The target was a CHY-type domain-containing protein from Bacillales, possibly a single domain of a longer chain. Its sequence: MKIYGFPVDEQGRCKHYYGQNDIVSIKFKCCRKYYPCYKCHKEAAKHHTELWRKEEFHKKAILCGECKHEISIESYLRNGKCHHCTAFFNPHCSKHYHLYFDSTE

The site lay mostly along its N-terminal strand and the loop that follows, and the binder was a nanobody (VHH) with this starting sequence: EVQLLESGGGEVQPGGSLRLSCAASGFTLSTYTTSWYRQAPGKQREWVSVILPDGTTLYAESVKGRFTISRDNAKNTLYLQMSSLRAEDTAVYYCTSFRYVEDELVIEKAYWGQGTLVTVKP

Backbone model:
Amino acid sequence: MKIYGFPVDEQGRCKHYYGQNDIVSIKFKCCRKYYPCYKCHKEAAKHHTELWRKEEFHKKAILCGECKHEISIESYLRNGKCHHCTAFFNPHCSKHYHLYFDSTE
Amino acid sequence: EVQLLESGGGEVQPGGSLRLSCAASGFTLSTYTTSWYRQAPGKQREWVSVILPDGTTLYAESVKGRFTISRDNAKNTLYLQMSSLRAEDTAVYYCTSFRYVEDELVIEKAYWGQGTLVTVKP
Repeated sequence: MKIYGFPVDEQGRCKHYYGQNDIVSIKFKCCRKYYPCYKCHKEAAKHHTELWRKEEFHKKAILCGECKHEISIESYLRNGKCHHCTAFFNPHCSKHYHLYFDSTE
Repeated sequence: EVQLLESGGGEVQPGGSLRLSCAASGFTLSTYTTSWYRQAPGKQREWVSVILPDGTTLYAESVKGRFTISRDNAKNTLYLQMSSLRAEDTAVYYCTSFRYVEDELVIEKAYWGQGTLVTVKP
């Protein structure tokens, strides 16, 4: 599994967000590559960001850094933890969901 | 043979200081991303600090301002200077390294030490 951008450990912490629960990496629709955060994608990728649409939320585009299972977008948005291993994700990431996902119909 | 060997653990009073060392052999430490982790009895492993090949350092909030990670490239050794130690810092401390490749992270092999015990007395 490859994680792009500026990760600082194998769980998906990066130079921008490195708290104990910053263990989520997101697959970007535009390039289908996992990045630890939107800043990593903005700084490392040289292309325009495309958002996942609501009809695409069934797709697995979230990587849990604890157990390495891929999670659907809708499961990630519904829960504050991994449904496979119960590891907690950083709850403050919800402030940035609009940078990855378009929830409008 | 590739080896990471931690040392410098021991018993210390609250408010005390310790310096942990992690000697690397079989690879060049400065080309790897190198971290300290810790695990207290009955708890999950906790990330503590990292130093990147370019020298950038980052710390967990629980240790920021009290712990300092550094690297001596000539001795191929990683350090963790711990000060203002508290009971919650009691743990086995591990050093670990993984290869960071330009443009992408490719984890070919993560190396782990055996750990060194730090006990902060009540």

Numbering is sequential along each chain and follows no antibody scheme. The site took in target M1, the strand K2 to Y4 and much of the loop from G5 to Q20, with A44, L63 and K68 nearby. At the start, the binder's CDR3 lay against target K2, Y4 and P7 through E10, its CDR2 against V8 and Y18, and its framework against D9, R13, Y18 and Q20. All structures and binding outcomes here were computed, not measured. Each design was built on the best one so far, called the parent sequence, and compared with it.

The first design was L58->V, in CDR2, where the leucine rested against target Y18. In terms of binding the target, the change presumably made the binder inferior to the parent sequence. The complex could not be modelled reliably, so no new contacts could be read. Valine may have been too short to reach the tyrosine ring.

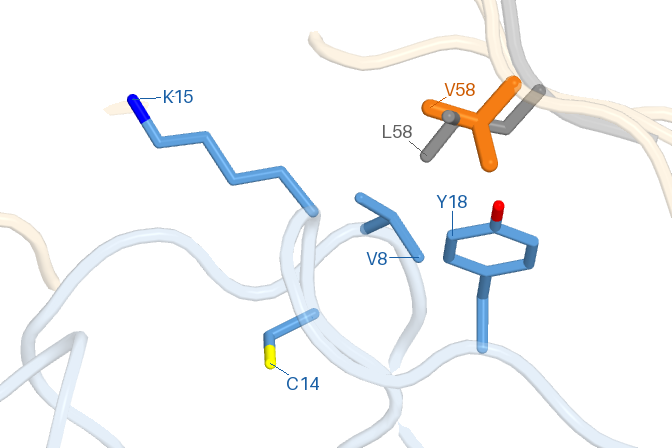
L58->V, with the old side chain in gray, the new one in orange and target V8, C14, K15 and Y18 in blue. Dashes in these pictures mark polar contacts in a single prediction; the text follows the consensus of the predictions, so the two can differ.

L58->R replaced the same leucine beside target Y18 with a long, charged side chain. The predicted outcome for engagement of the target was a loss. Again the binder's placement was uncertain. Arginine had ample length, but its charge may have suited neither the ring's surroundings nor nearby target K15.

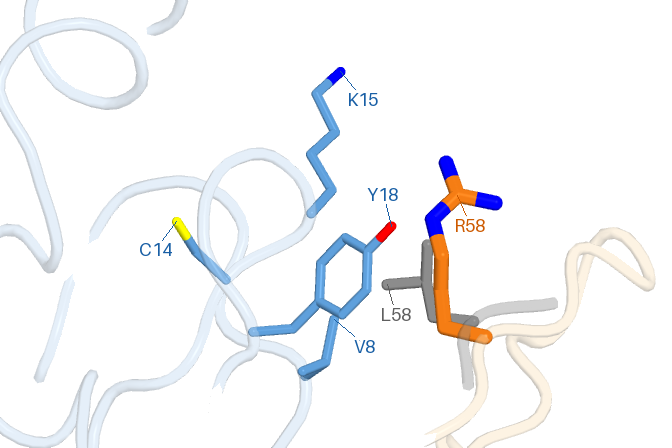
L58->R, shown with target V8, C14, K15 and Y18.

S35->G + L58->N changed a CDR1 serine that only grazed target V8, along with the leucine on target Y18. On this prediction, the pair would make binding weaker. No dependable bound structure emerged. A small, polar asparagine plausibly covered the ring poorly, though its effect could not be separated from the glycine's.

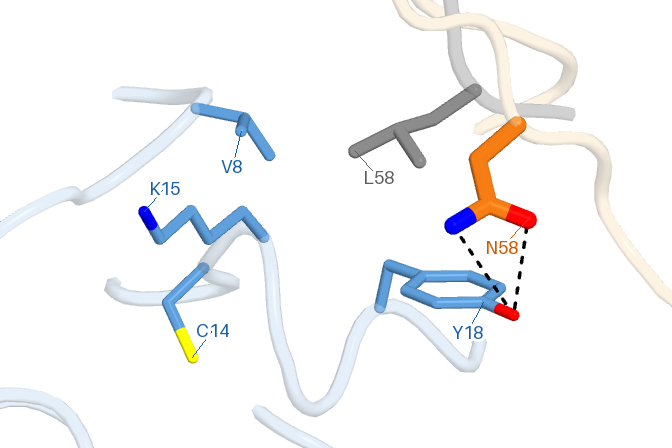
L58->N, shown with target V8, C14, K15 and Y18.

K109->N changed a CDR3 lysine that had no lasting contact with the target. After this change, the binder showed a gain in predicted affinity, and the design became the parent sequence. The asparagine found no regular partner either, but binder I107 now lay against target I3 and K68. The benefit may therefore have been indirect, through the way CDR3 settled on the target.

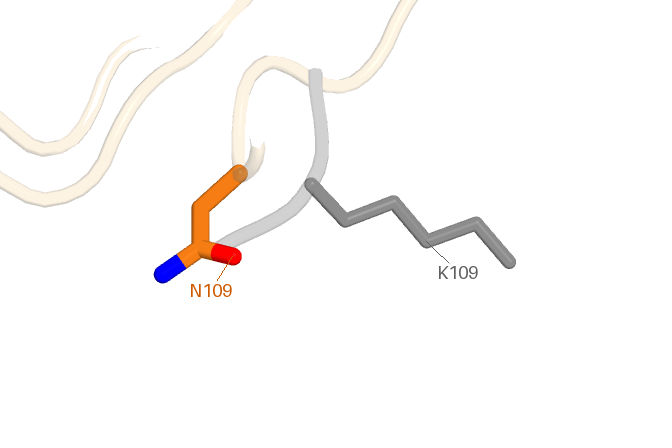
K109->N, with no target residue close enough to be drawn.

L52->M + F98->L changed a CDR2 leucine touching target V8 and a CDR3 phenylalanine covering target V8 and D9. For binding, the pair presumably left the design on par with the parent sequence, which was retained. Both new residues kept the old contacts, binder L98 also reached target E10, and binder S35 gained a hydrogen bond to the backbone of target V8. These hydrophobic swaps may each have been neutral, or may have offset one another.

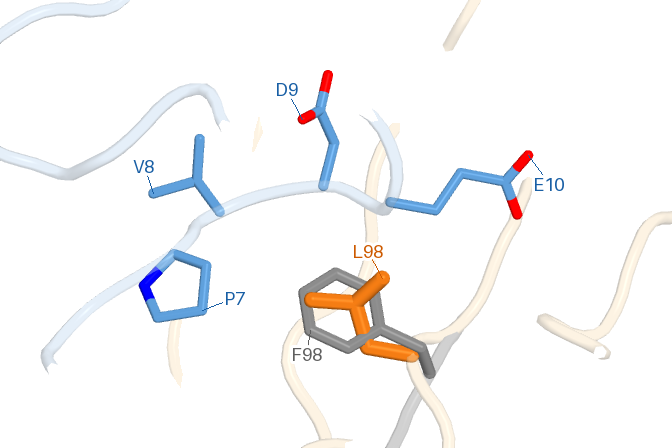
F98->L, shown with target P7, V8, D9 and E10.

Y100->L + D103->F changed two CDR3 residues: the tyrosine lay on target P7, while the aspartate only brushed target I3 through F6 and A44. The computed outcome for engagement was a large improvement, and both changes were carried forward.

Binder L100 stayed on target P7. Binder F103 settled against target G5, F6 and A44 and made a main-chain hydrogen bond with G5. Elsewhere, binder S35 and E104 gained hydrogen bonds to the target's V8 backbone and Y4 respectively, and binder V106 met target K2. A phenyl ring probably suited the nonpolar patch better than a carboxylate, which is costly to strip of water, but this design could not apportion the credit between the changes.

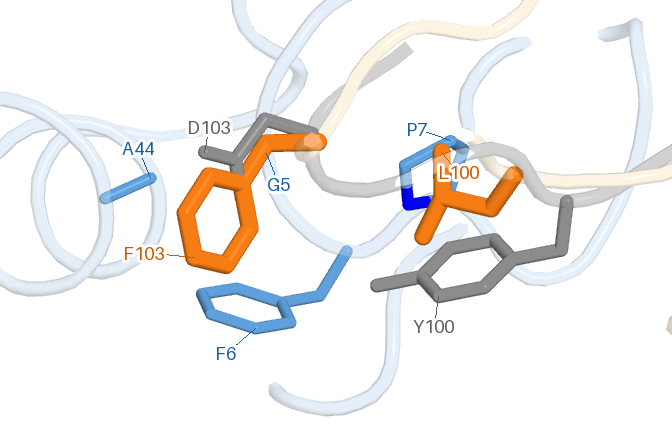
Y100->L + D103->F, shown with target G5, F6, P7 and A44.

F98->L was then made alone, removing the ring over target V8 and D9. By this prediction, it would weaken binding. The leucine touched target E10 instead, as did binder I107 and A110. The hydrogen bonds from binder S35 and E104 disappeared, and binder W47 left target D9. In this parent sequence the ring seemed to help seat the target loop, although leucine had been tolerated earlier alongside L52->M.

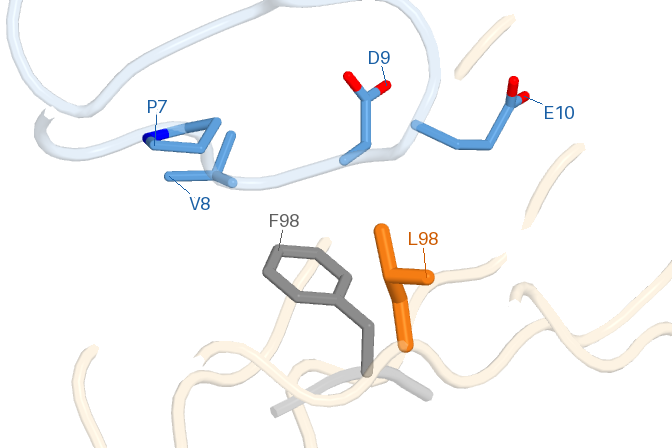
F98->L, shown with target P7, V8, D9 and E10.

L105->W enlarged a CDR3 residue whose backbone paired with target I3 and whose side chain touched target P7. Afterwards the binder showed a large loss in modelled affinity. Tryptophan kept the backbone bond but lay against target I3 and E10 instead of P7. Binder S35 and E108 lost their hydrogen bonds to the target backbone, and binder F103 no longer rested on target G5. The bulky indole probably could not fit the leucine's space and shifted its neighbours.

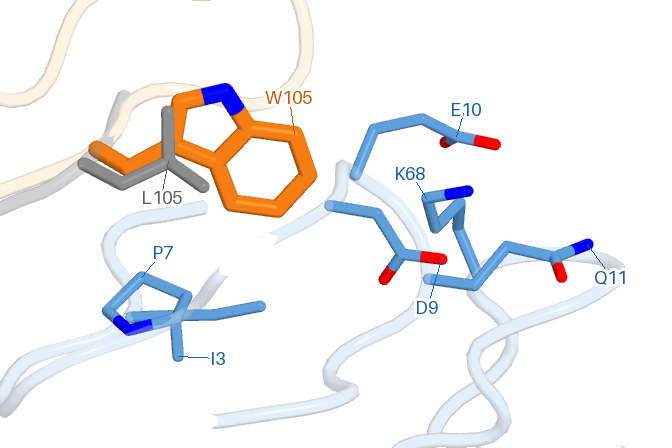
L105->W, shown with target I3, P7, D9, E10, Q11 and K68.

L58->Y put an aromatic ring in place of the leucine on target Y18. As a binder, this design was presumably level with the parent sequence, and the leucine stayed. Tyrosine kept the contact with target Y18 and also reached V8 and K15. Taken with the valine and arginine results, this suggested that a sizeable, uncharged side chain was enough here, with little to gain from further reach.

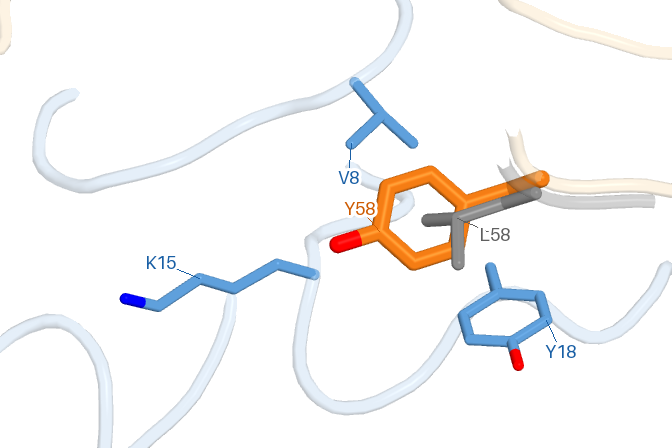
L58->Y, shown with target V8, K15 and Y18.

F103->R replaced the ring that lay on target G5, F6 and A44, at a position whose backbone bonded to G5. The predicted outcome for engagement was essentially no change, and the parent sequence kept phenylalanine. Arginine preserved the backbone bond and the contacts with target G5 and F6, giving up only A44. Its long aliphatic stem and flat guanidinium group may have stood in for the ring.

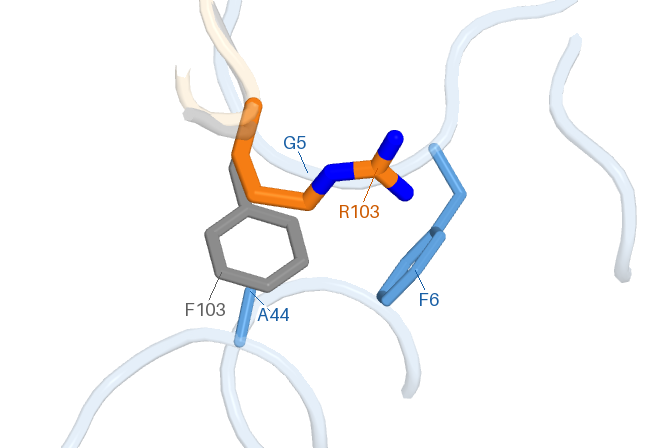
F103->R, shown with target G5, F6 and A44.

F103->V exchanged that same ring on target G5, F6 and A44 for a short, branched side chain. On this prediction, it would make binding much weaker. Valine nevertheless retained all of those partners and the backbone bond, while binder E104 lost its hydrogen bond to target Y4. The contacts did not fully explain so large a drop. Possibly valine covered less surface than either phenylalanine or arginine.

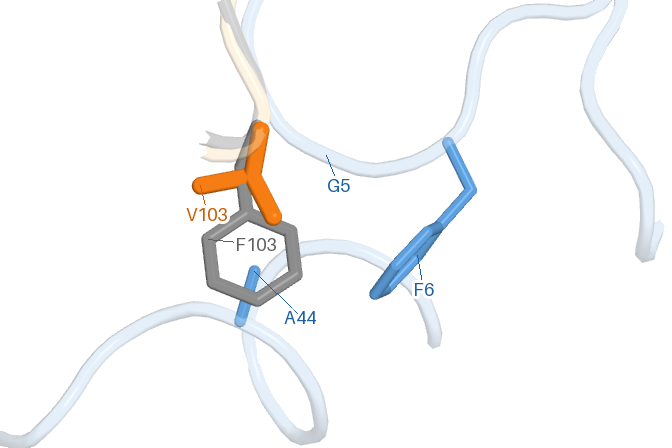
F103->V, shown with target G5, F6 and A44.

I107->R changed a CDR3 isoleucine that paired with the backbone of target M1 and nestled among target M1, I3 and K68. After the change, expected affinity fell far below that of the parent sequence. Arginine lost the backbone bond and merely skimmed target M1, E10 and K68, and binder W47, F103 and E108 also gave up contacts. A positive charge was probably a poor match for a largely nonpolar niche bordered by a lysine.

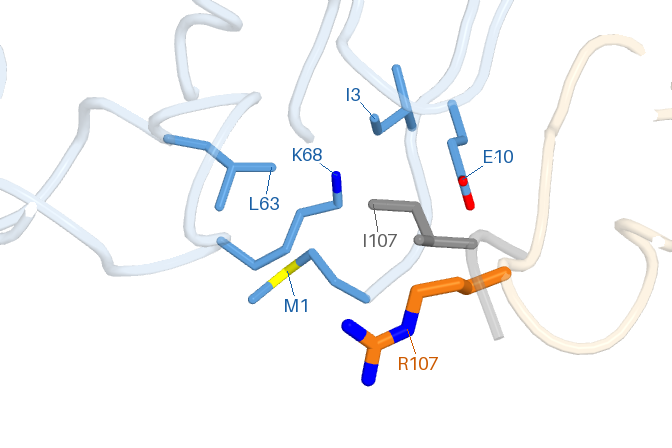
I107->R, shown with target M1, I3, E10, L63 and K68.

A110->T changed a CDR3 alanine that had no consistent partner on the target. In terms of binding, it presumably made the design superior to the parent sequence, and it was carried forward. The threonine lay against target E10. Its slightly larger, polar side chain seemed to bridge a gap that alanine left open, without disturbing other contacts.

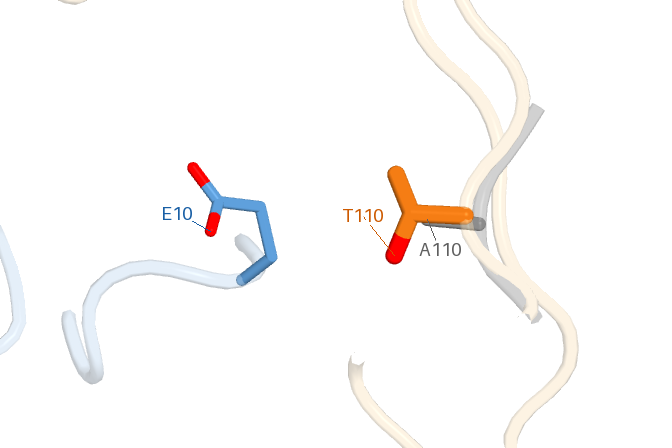
A110->T, shown with target E10.

L100->Y + F103->R changed the leucine on target P7 and the phenylalanine on target G5, F6 and A44. The modelled outcome for engagement was a large loss. Tyrosine stayed on target P7 and added a hydrogen bond to the G5 backbone, while arginine kept only its own backbone bond to G5. Binder E108 stopped resting on target M1, and binder L105 gained contact with target E10 as binder W112 lost it. Since F103->R alone had been tolerated in the previous parent sequence, the likely cause was the tyrosine or the combination, perhaps through crowding around target G5.

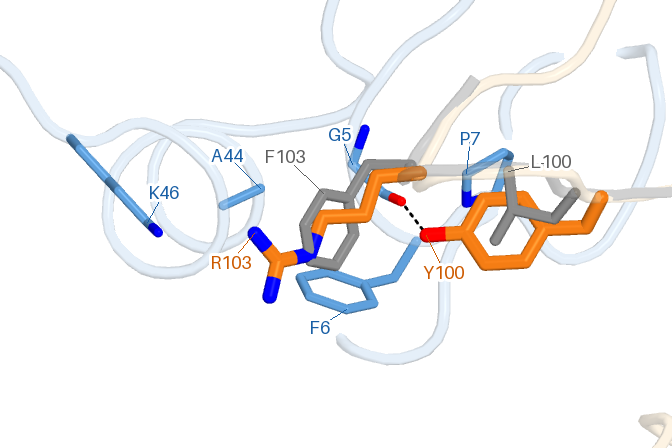
L100->Y + F103->R, shown with target G5, F6, P7, A44 and K46.

L105->V + E108->V changed the leucine that paired with target I3 and touched P7, together with a CDR3 glutamate that lay against target M1 and hydrogen-bonded to its backbone. According to the prediction, the pair would weaken binding greatly. Binder V105 kept the leucine's contacts, but V108 had no stable hold on the target. Binder L58 reached target V8, while binder S35 and F103 lost their bonds to the target backbone and binder L100 left target P7. Releasing target M1 or shortening residue 105 could have unsettled CDR3, and neither change was tested alone.

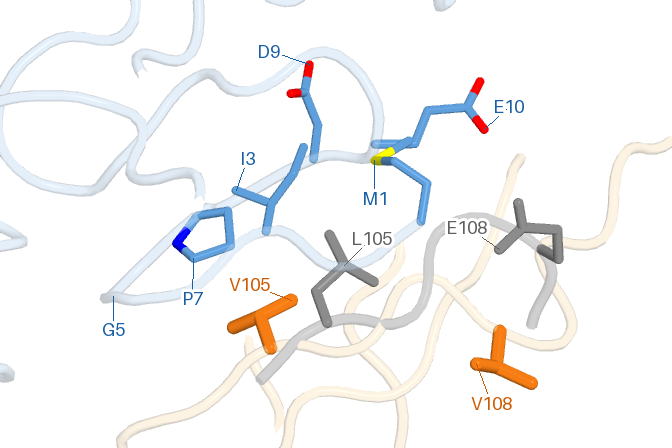
L105->V + E108->V, shown with target M1, I3, G5, P7, D9 and E10.

E108->D shortened the glutamate on target M1 while keeping its charge. After this change, the binder showed a loss in computed affinity. Aspartate left target M1 and formed a backbone hydrogen bond with target E10, bringing the negative charges close together. Binder L105 and T110 gained interactions with target E10, but binder W47 and W112 came away from target D9 and E10 respectively. Glutamate's extra methylene probably let it reach the target's N-terminus and avoid the repulsion.

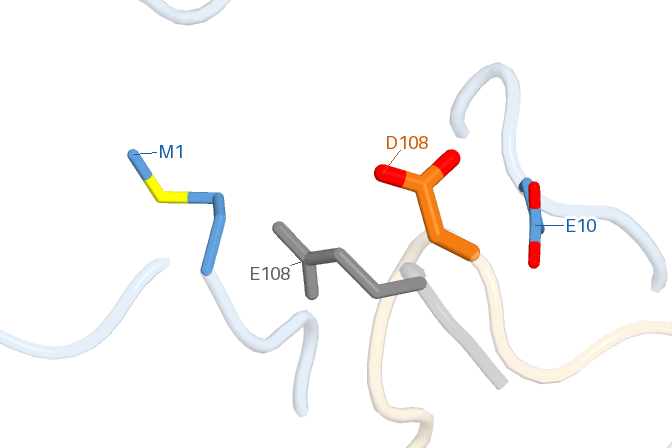
E108->D, shown with target M1 and E10.

F98->H + V106->F changed the ring over target V8 and D9 and the CDR3 valine against target K2. For binding the target, the pair presumably made the design far inferior to the parent sequence. Histidine kept target D9 but not V8, and the new phenylalanine remained on K2. Binder L105 gained target D9, while binder S35, W47 and L100 lost their interactions with target V8, D9 and P7 respectively. The loosened hold on target V8 resembled that seen with F98->L alone, although the added bulk at binder position 106 may also have contributed.

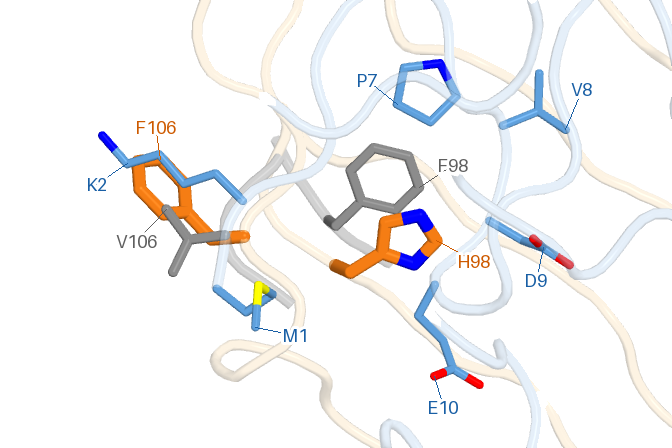
F98->H + V106->F, shown with target M1, K2, P7, V8, D9 and E10.

The best design overall carried Y100->L + D103->F + K109->N + A110->T. It was predicted to bind far better than the start, and its interface was modelled with confidence. Its sequence: EVQLLESGGGEVQPGGSLRLSCAASGFTLSTYTTSWYRQAPGKQREWVSVILPDGTTLYAESVKGRFTISRDNAKNTLYLQMSSLRAEDTAVYYCTSFRLVEFELVIENTYWGQGTLVTVKP

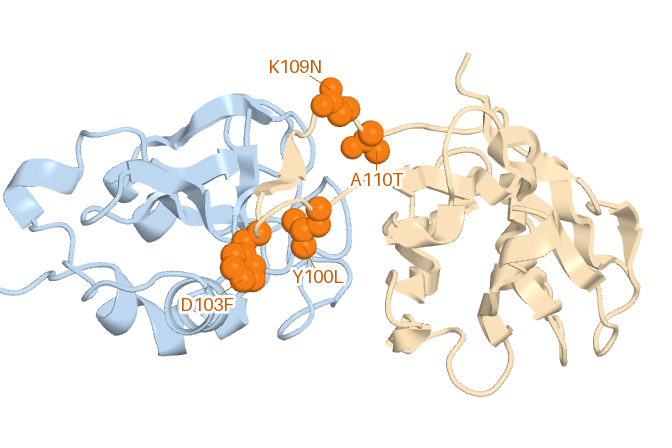
The whole final complex, with the target in pale blue, the binder in pale orange and the side chains that differ from the start as orange spheres.

The predictions favored a CDR3 running along the target's N-terminal strand, with the backbones of binder residues 103, 105 and 107 bonded to target G5, I3 and M1. They preferred a large side chain at 103 over target G5 and F6, either phenylalanine or arginine, accompanied by leucine at 100 on target P7. They also favored leucine at 105, isoleucine at 107 among target M1, I3 and K68, and a glutamate at 108 long enough to reach target M1. Asparagine did better than lysine at 109, and threonine better than alanine at 110, beside target E10. On the target loop, the preferred arrangement had binder F98 over target V8 and D9 and leucine or tyrosine at 58 against target Y18. The binder's framework, never varied, added a hydrogen bond from Y37 to target D9, a salt bridge from R45 to target E10, and broad contact through W47.

The predictions argued against valine or arginine at binder position 58, valine at 103, tryptophan at 105, arginine at 107 and aspartate at 108. They also disfavored combining binder Y100 with R103, and replacing F98 once L100 and F103 were in place.